# Tuning an antibody Fv against a DUF4258 protein

The starting design is an antibody Fv modelled against a DUF4258 domain-containing protein from a Chloroflexota bacterium.

Target sequence: MVEGGELRYSRHANERMAAQGITREMVAAALSAPDVTVEGDTATEYNTPVGDRMMRVVVATRRDPRIVVTVYWLET

Starting design: VH: EVQLVESGGGLVQPGGSLRLSCAASGYTSDDNYMNWVRQAPGKGLEWVGMIMEYVLNTRYNQKFKDRFTISVDKSKNTLYLQMNSLRAEDTAVYYCARDDLSDNGGVMEYWGQGTLVTVSS VL: DIQMTQSPSSLSASVGDRVTITCRASKTLYNVLAWYQQKPGKAPKLLIYSASSLQSGVPSRFSGSGSGTDFTLTISSLQPEDFATYYCQQDAFRQVTFGQGTKVEIK

Backbone model:
């Protein structure tokens, strides 16, 4: 698990970010001003447009510091 | 190749319960959303809900949230839909569908053939 | 919360016709929208993702366009195997939503 200030990144999230060219700056920006926030039972999903694509960031609930579980580009 | 096979459908009385299964094979990780989608006879597609296999996070169509529960058994590669307090309007073919997050996400790339649930007295 | 309205609800067409189906969303989807094809008795099949990207294995006569709230699926020259029902779908908001479907029938 990787830490980034008050926001930590799981090993899984780091692997996907590397594979998909997603930076921590992009994730932090997405979390600061999301277009859509969807609260689930174990995680919250944040959807934010980045350029002409839509990014979804999945953050585990009930954790301090918060943990980014995964992130990916939406296609629908 | 990814294959999804639903089972557990059948005839059930109103007020009854039924558990549907979706056996999955041919995929290499739990990095996915698994969905239930239903289709009443002669009607369109209606999303029931989904579960992210990696963290077991669930999202539901609010219409079903109080009666239907989605779960997964990772050791059996099997998705479940527990349906309670069934009504005639729940009669439909129930599909499982996989959103494979190994690339980009949000699309249901793989579908099973469906299992029919009939709720009738 | 998001309504997805397809037009028309059904249409009749001949082999070789150009067919256009529209999907209108009640909120902007930007470019994140998918199109599915479903034949009677079969599961849906993904055709288009990200509004305009063709899924692998889908014939090039299928194309998607649009962004925001108005999206179009076009079949440039209808083939016998294209008689089916078509659905648009989004997952950018709280719930996954399908359009009500457009049935394409042989004339």
């Amino acid at each position: 698990m990787v830490e980034g200030g008050e926001l930590r990144y799981s090993r899984h999230a780091n692997e996907r970010m590397a594979a998909q060219g997603i930076t921590r700056e992009m994730v932090a920006a997405a979390l600061s001003a999301p277009d859509v926030t969807v609260e689930g039972d174990t995680a919250t999903e944040y959807n934010t447009p980045v350029g002409d694509r839509m990014m979804r960031v999945v953050v585990a609930t009930r954790r301090d510091p918060r943990i980014v579980v995964t992130v990916y580009w939406l296609e629908t | 190749e990814v294959q999804l096979v639903e089972s557990g459908g059948g005839l059930v009385q109103p007020g009854g319960s039924l558990r549907l299964s979706c056996a999955a094979s041919g995929y290499t990780s739990d990095d996915n959303y698994m969905n239930w989608v239903r289709q009443a006879p002669g009607k369109g597609l209606e999303w029931v809900g989904m579960i992210m296999e990696y963290v077991l996070n669930t999202r539901y169509n609010q219409k079903f949230k109080d009666r239907f529960t989605i779960s997964v058994d990772k050791s059996k590669n099997t998705l479940y839909l527990q349906m309670n307090s069934l009504r005639a309007e729940d009669t439909a073919v129930y599909y499982c569908a996989r959103d494979d997050l190994s690339d980009n996400g949000g699309v249901m790339e793989y579908w099973g053939q469906g299992t029919l649930v009939t709720v009738s007295s | 919360d998001i309504q997805m309205t397809q037009s028309p609800s059904s249409l009749s067409a001949s082999v070789g016709d150009r067919v256009t189906i529209t999907c209108r969303a009640s909120k902007t989807l930007y470019n994140v929208l998918a199109w599915y094809q479903q034949k009677p008795g079969k599961a849906p099949k993904l055709l288009i993702y990200s509004a305009s990207s063709l899924q692998s294995g889908v014939p090039s006569r299928f194309s998607g366009s649009g962004s925001g709230t108005d999206f179009t699926l076009t079949i440039s020259s209808l083939q016998p195997e294209d008689f089916a029902t078509y659905y648009c779908q989004q997952d950018a908001f709280r719930q996954v939503t399908f359009g009500q479907g457009t049935k394409v029938e042989i004339k």

Binder residues carry H: or L: for the heavy or light chain, numbered sequentially along each, while target residues have no prefix. Every structure, gain, loss and neutral effect described here is computed rather than measured.

CDR-H1 meets the helical residues H12 and R16, and CDR-H2 lies along the G40 to T42 loop and nearby strands. CDR-H3 and the light chain surround the target's tail, L74 to T76, with the light chain also reaching V36, N47, M54 and R56. Each round mutates the incumbent, the best design so far.

## Round 1: H:R59K + H:G105K

What happens with lysine at both positions?

Result: The predicted effect is negative, and the incumbent stays. H:R59 lies against V38 and forms a salt bridge with E45, while H:G105 makes backbone hydrogen bonds with W73 and E75. The variant has no reliable pose, so neither mutation can be singled out.

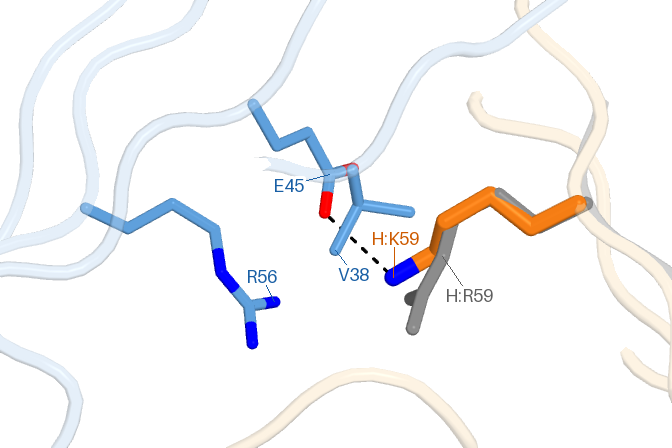
H:R59K is shown near V38, E45 and R56, with the old side chain gray, the new one orange and target residues blue. Here and below, any dashes link polar atoms that lie close in one sampled model; only those that persist from model to model count as bonds in the text.

## Round 2: H:N57S + L:D91G

How does shortening these polar residues fare?

Result: The pair is inferior by the score and is dropped. H:N57 hydrogen-bonds to the backbone of D41, T42 and A43, and L:D91 pairs with the positive R56. Serine has less reach and glycine no charge, which may matter, but the variant cannot be placed with confidence.

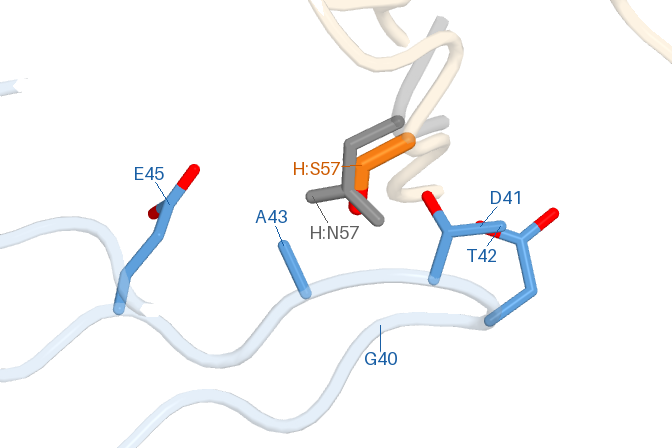
H:N57S appears with G40 to A43 and E45.

## Round 3: H:V107G

What does removing this CDR-H3 side chain do?

Result: It brings a large predicted loss and is discarded. H:V107 rests against the terminal T76. Glycine removes that packing surface and may loosen the loop, though no dependable pose confirms this.

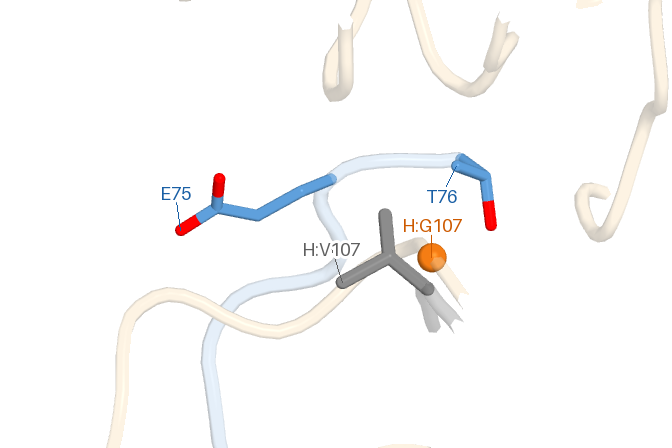
H:V107G is overlaid on the earlier pose beside E75 and T76.

## Round 4: H:L56N + L:V32Q

What if amides replace two hydrophobic residues?

Result: This is predicted to be very damaging, so the incumbent stands. H:L56 only grazes T42, whereas L:V32 sits against L74, E75 and T76. That makes L:V32Q the likelier cause, but it is not isolated and the variant's placement is uncertain.

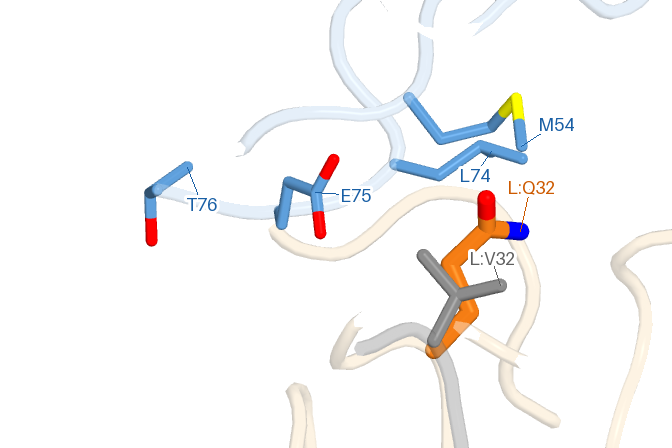
L:V32Q is drawn with M54, L74, E75 and T76.

## Round 5: H:D103Y + L:Q89N

How does the interface respond to these CDR3 mutations?

Result: They are predicted to be tolerated, with no advantage, and are not kept. The backbone of H:D103 bonds to R16 and Q20, and L:Q89 bonds to T76. Neither replacement holds a consistent contact, while L:R94 gains packing against V38. The original bonds seem dispensable or compensated.

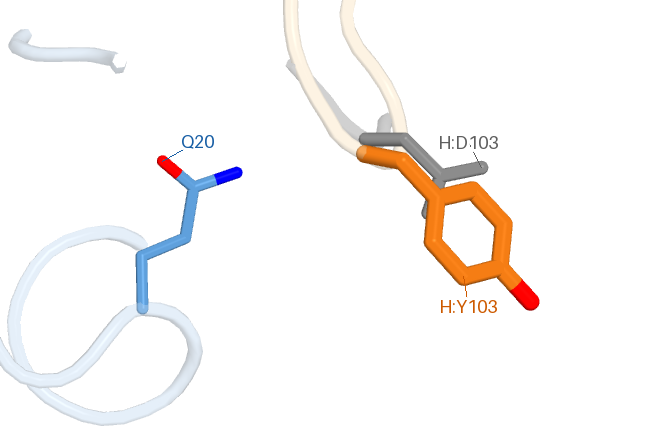
H:D103Y is shown with Q20.

## Round 6: H:L101P + L:A92L

What comes of proline in CDR-H3 and leucine in CDR-L3?

Result: A large predicted gain makes this the new incumbent. H:P101 retains the Y72 contact, lies against R16 and shifts its backbone bond from R16 to Q20. L:L92 keeps the backbone bond to N47, gives up the one to T76 and adds packing against N47 and M54. Nonpolar filling and a stiffer loop could both contribute.

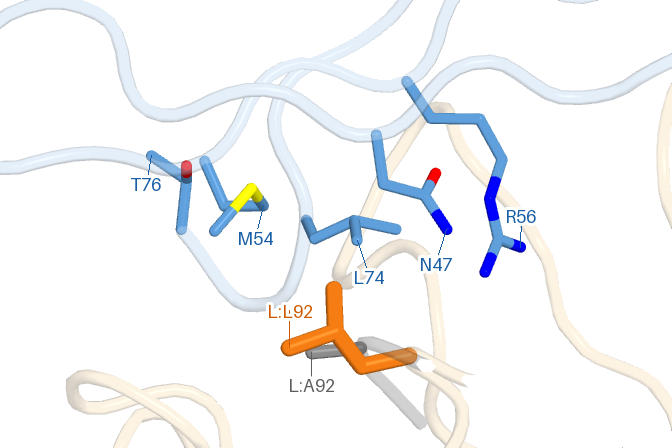
L:A92L appears among N47, M54, R56, L74 and T76.

## Round 7: L:L92T

How does threonine compare with the new leucine?

Result: It is far inferior by the score, and leucine stays. The backbone bond to N47 survives, but packing against N47 and M54 disappears, as do some CDR-H2 contacts. This patch appears to want a larger, nonpolar side chain.

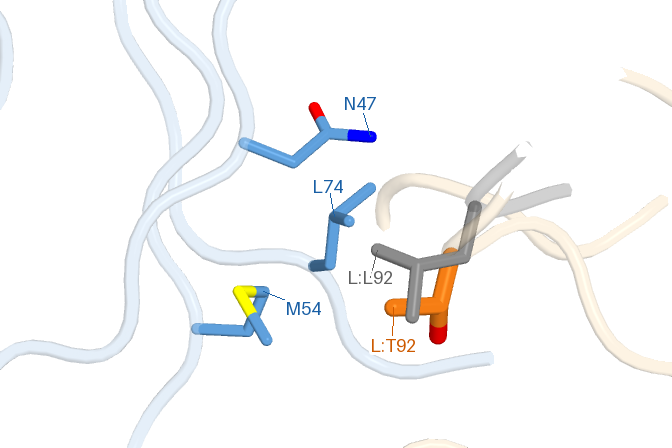
L:L92T is drawn beside N47, M54 and L74.

## Round 8: H:M52Y

What does an aromatic ring do at this CDR-H2 position?

Result: It is expected to enhance affinity and joins the incumbent. Methionine leans on V58, whereas tyrosine leans on T70. H:Y33 gains packing and a hydrogen bond with Y72 while losing its E45 packing, and H:D31 leaves T70. The broad ring may cover the strand surface better and reposition its neighbours.

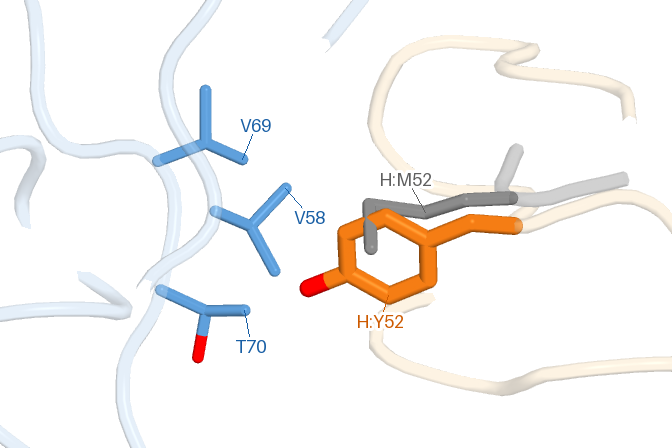
H:M52Y is shown with V58, V69 and T70.

## Round 9: H:V55D + H:G106A

What follows from adding a charge and a methyl group?

Result: The predicted effect is strongly negative, and both are dropped. H:V55 touches V69 and bonds through its backbone to T42, while H:G106 merely brushes L74 and E75. Aspartate may suit the nonpolar V69 poorly, or alanine may strain CDR-H3. Without a trustworthy pose, the cause stays open.

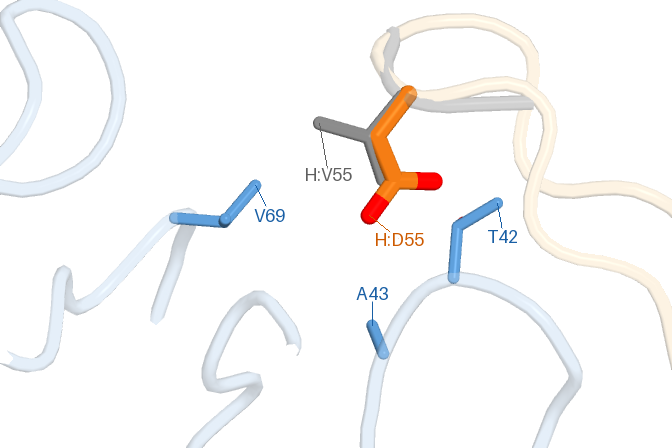
H:V55D is superimposed on the earlier pose near T42, A43 and V69.

## Round 10: H:Y54L + L:R94Q

How does the design fare without this ring and this charge?

Result: It is superior by the score and becomes the incumbent. H:L54 preserves tyrosine's contacts with H12 and V69. Where L:R94 hardly reaches V38, L:Q94 lies against V38 and E39 and hydrogen-bonds to the E39 backbone. H:R59 trades its E45 salt bridge for packing against E39 and G40, leaving the like-charged R56. This rearrangement may explain the gain, but neither mutation is tested alone.

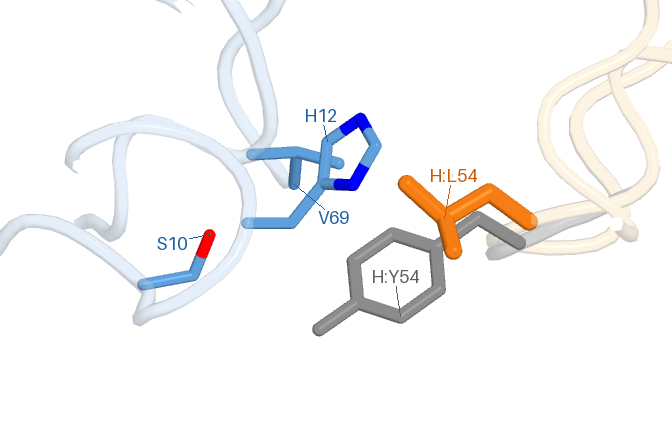
H:Y54L appears beside S10, H12 and V69.

## Round 11: H:R59H

What happens when histidine replaces this arginine?

Result: The mutation is expected to reduce affinity sharply and is rejected. Arginine spans V38, E39 and G40, of which histidine keeps only V38, while bonding to E45. H:L54 also slips off H12, and H:V55 off V69. Arginine's reach may help seat the whole loop.

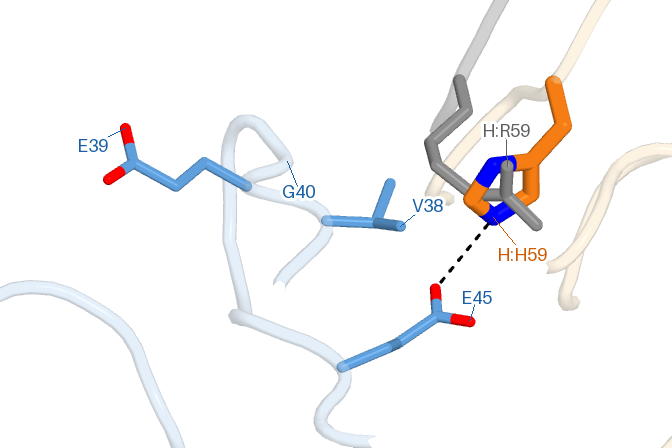
H:R59H is drawn with V38, E39, G40 and E45.

## Round 12: H:D31Y + H:Y33I

What is the effect of a less polar CDR-H1?

Result: A large predicted loss leaves the incumbent in place. H:Y31 still touches H12 but lacks aspartate's hydrogen bond to it and the salt bridge to R16. H:I33 scarcely meets Y72, whereas tyrosine packs against and bonds to both E45 and Y72. These polar partners probably need matching groups, though the two mutations cannot be separated.

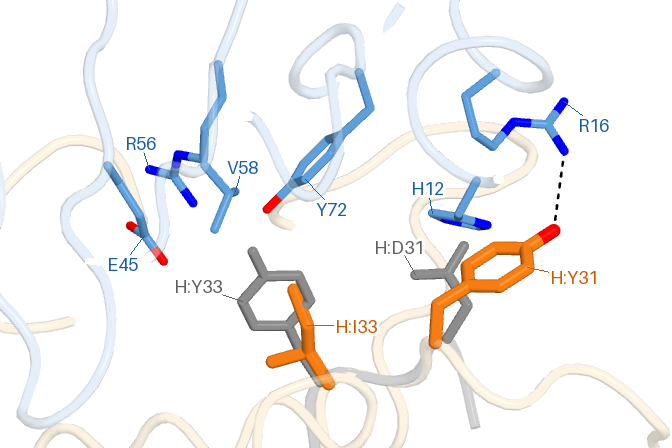
H:D31Y + H:Y33I is shown with target residues including H12, R16, E45 and Y72.

## Round 13: L:L92I

How does leucine's isomer compare?

Result: The predicted effect is neutral, so leucine remains. Isoleucine keeps the N47 backbone bond and the M54 contact, and packs against V36 in place of N47. Since it branches like threonine, the loss in round 7 more likely reflects size or polarity than branching.

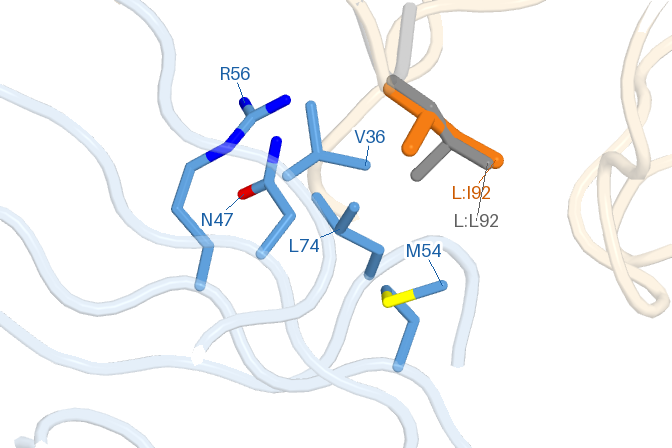
L:L92I appears among V36, N47, M54, R56 and L74.

## Round 14: L:S50T

What does an extra methyl group do in CDR-L2?

Result: It is about level by the score and is not adopted. Serine and threonine make the same hydrogen bonds with E75, so the methyl seems to add little.

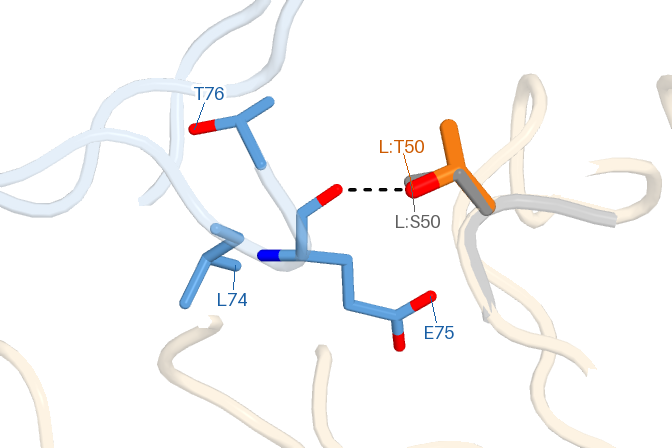
L:S50T is drawn beside L74, E75 and T76.

## Round 15: H:R59T

What about threonine in place of the arginine?

Result: It is predicted to be highly damaging, and arginine stays. Packing along V38, E39 and G40 dwindles to a faint touch. As with histidine, the side chain appears too short to cover this stretch.

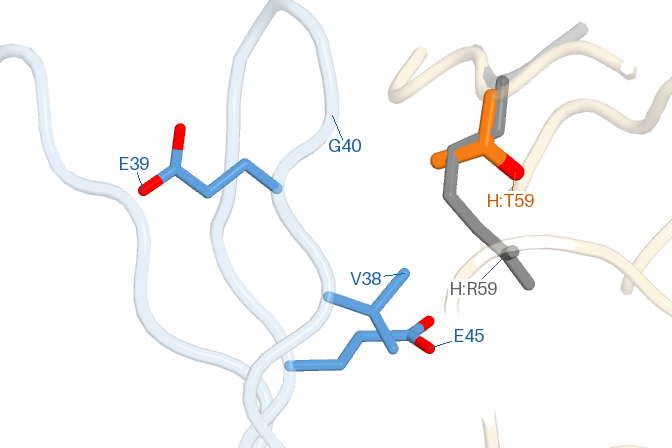
H:R59T is shown near V38, E39, G40 and E45.

## Round 16: L:L33R + L:Q94L

How do these light-chain mutations work together?

Result: The variant is far inferior by the score and is set aside. L:R33 keeps leucine's backbone bond to E75. L:L94 loses the E39 bond but touches V36, V38, E45, N47 and R56, while H:N57 loses packing against G40 and T42. The lost bond, leucine among charged groups, or arginine at a normally inward-facing position could each be responsible.

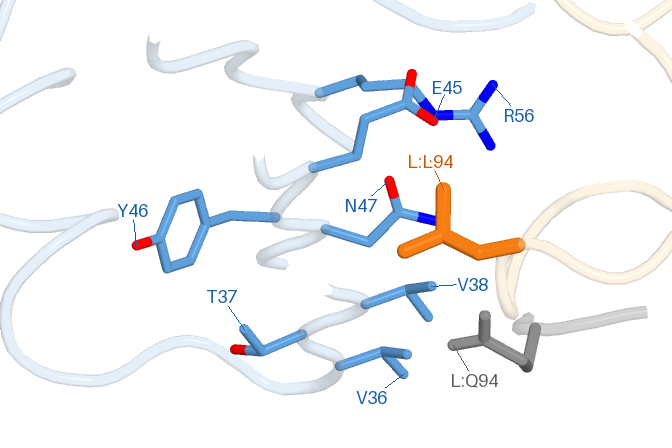
L:Q94L appears with V36, V38, E45, N47 and R56, the old binder overlaid on the new pose.

## Round 17: L:Y49V + L:F93W

What if one aromatic residue is removed and another enlarged?

Result: Affinity is expected to stay about the same, and the incumbent is retained. Framework residue L:V49 still meets E75, and L:W93 still meets V36. Both contacts seem to allow some latitude in size.

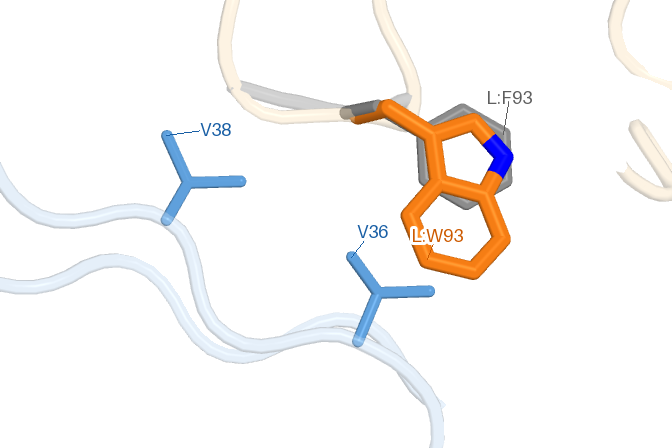
L:F93W is drawn with V36 and V38.

## Round 18: H:P101A + L:N31L

What comes of alanine in CDR-H3 and leucine in CDR-L1?

Result: The predicted effect is strongly negative, and neither is kept. H:A101 retains proline's Y72 contact and adds a backbone bond to R16. L:L31 loses asparagine's bond to the D52 backbone and only skims D52 and T76. That lost bond or a more flexible CDR-H3 may account for the drop.

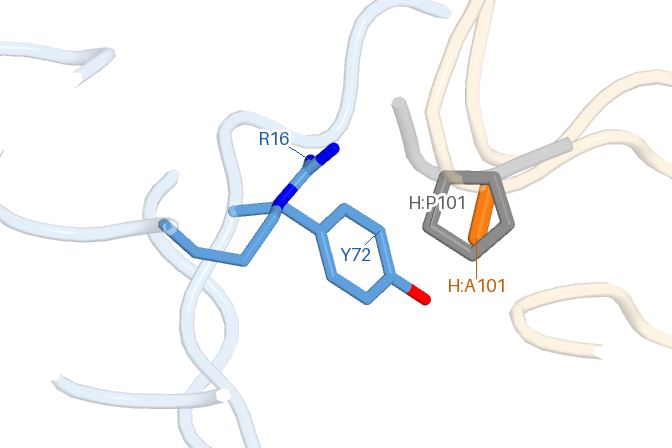
H:P101A is shown beside R16 and Y72.

## The final design and what the predictions favor

The best design carries H:M52Y + H:Y54L + H:L101P + L:A92L + L:R94Q. It is far superior to the start by the score, and its interface is modelled with confidence.

Final design: VH: EVQLVESGGGLVQPGGSLRLSCAASGYTSDDNYMNWVRQAPGKGLEWVGMIYELVLNTRYNQKFKDRFTISVDKSKNTLYLQMNSLRAEDTAVYYCARDDPSDNGGVMEYWGQGTLVTVSS VL: DIQMTQSPSSLSASVGDRVTITCRASKTLYNVLAWYQQKPGKAPKLLIYSASSLQSGVPSRFSGSGSGTDFTLTISSLQPEDFATYYCQQDLFQQVTFGQGTKVEIK

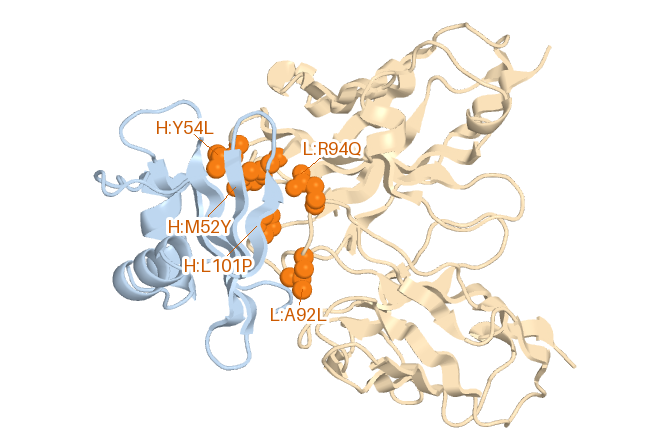
The final complex shows the target in pale blue and the binder in pale orange, with side chains that differ from the start as orange spheres.

Single mutations give the clearest guidance. The predictions favor tyrosine at H:52 over V58 and T70, a long arginine at H:59 along V38 to G40, and leucine or isoleucine at L:92 against M54. They also favor keeping H:V107 by the target's tail, and accept serine or threonine at L:50.

Paired mutations support, less directly, H:P101 against Y72, H:L54 and H:V55 against V69, and L:V32 against the tail. Around this nonpolar packing, the predictions favor specific polar partners: H:D31 for H12 and R16, H:Y33 for E45 and Y72, H:N57 for the D41 to A43 backbone, L:D91 for R56, and the amides L:N31 and L:Q94 for the backbones of D52 and E39.

They argue against shortening H:59, putting a small polar residue at L:92 or glycine at H:107, and, more tentatively, against making the packing valines polar or exchanging well-placed hydrogen bonds for hydrophobic bulk.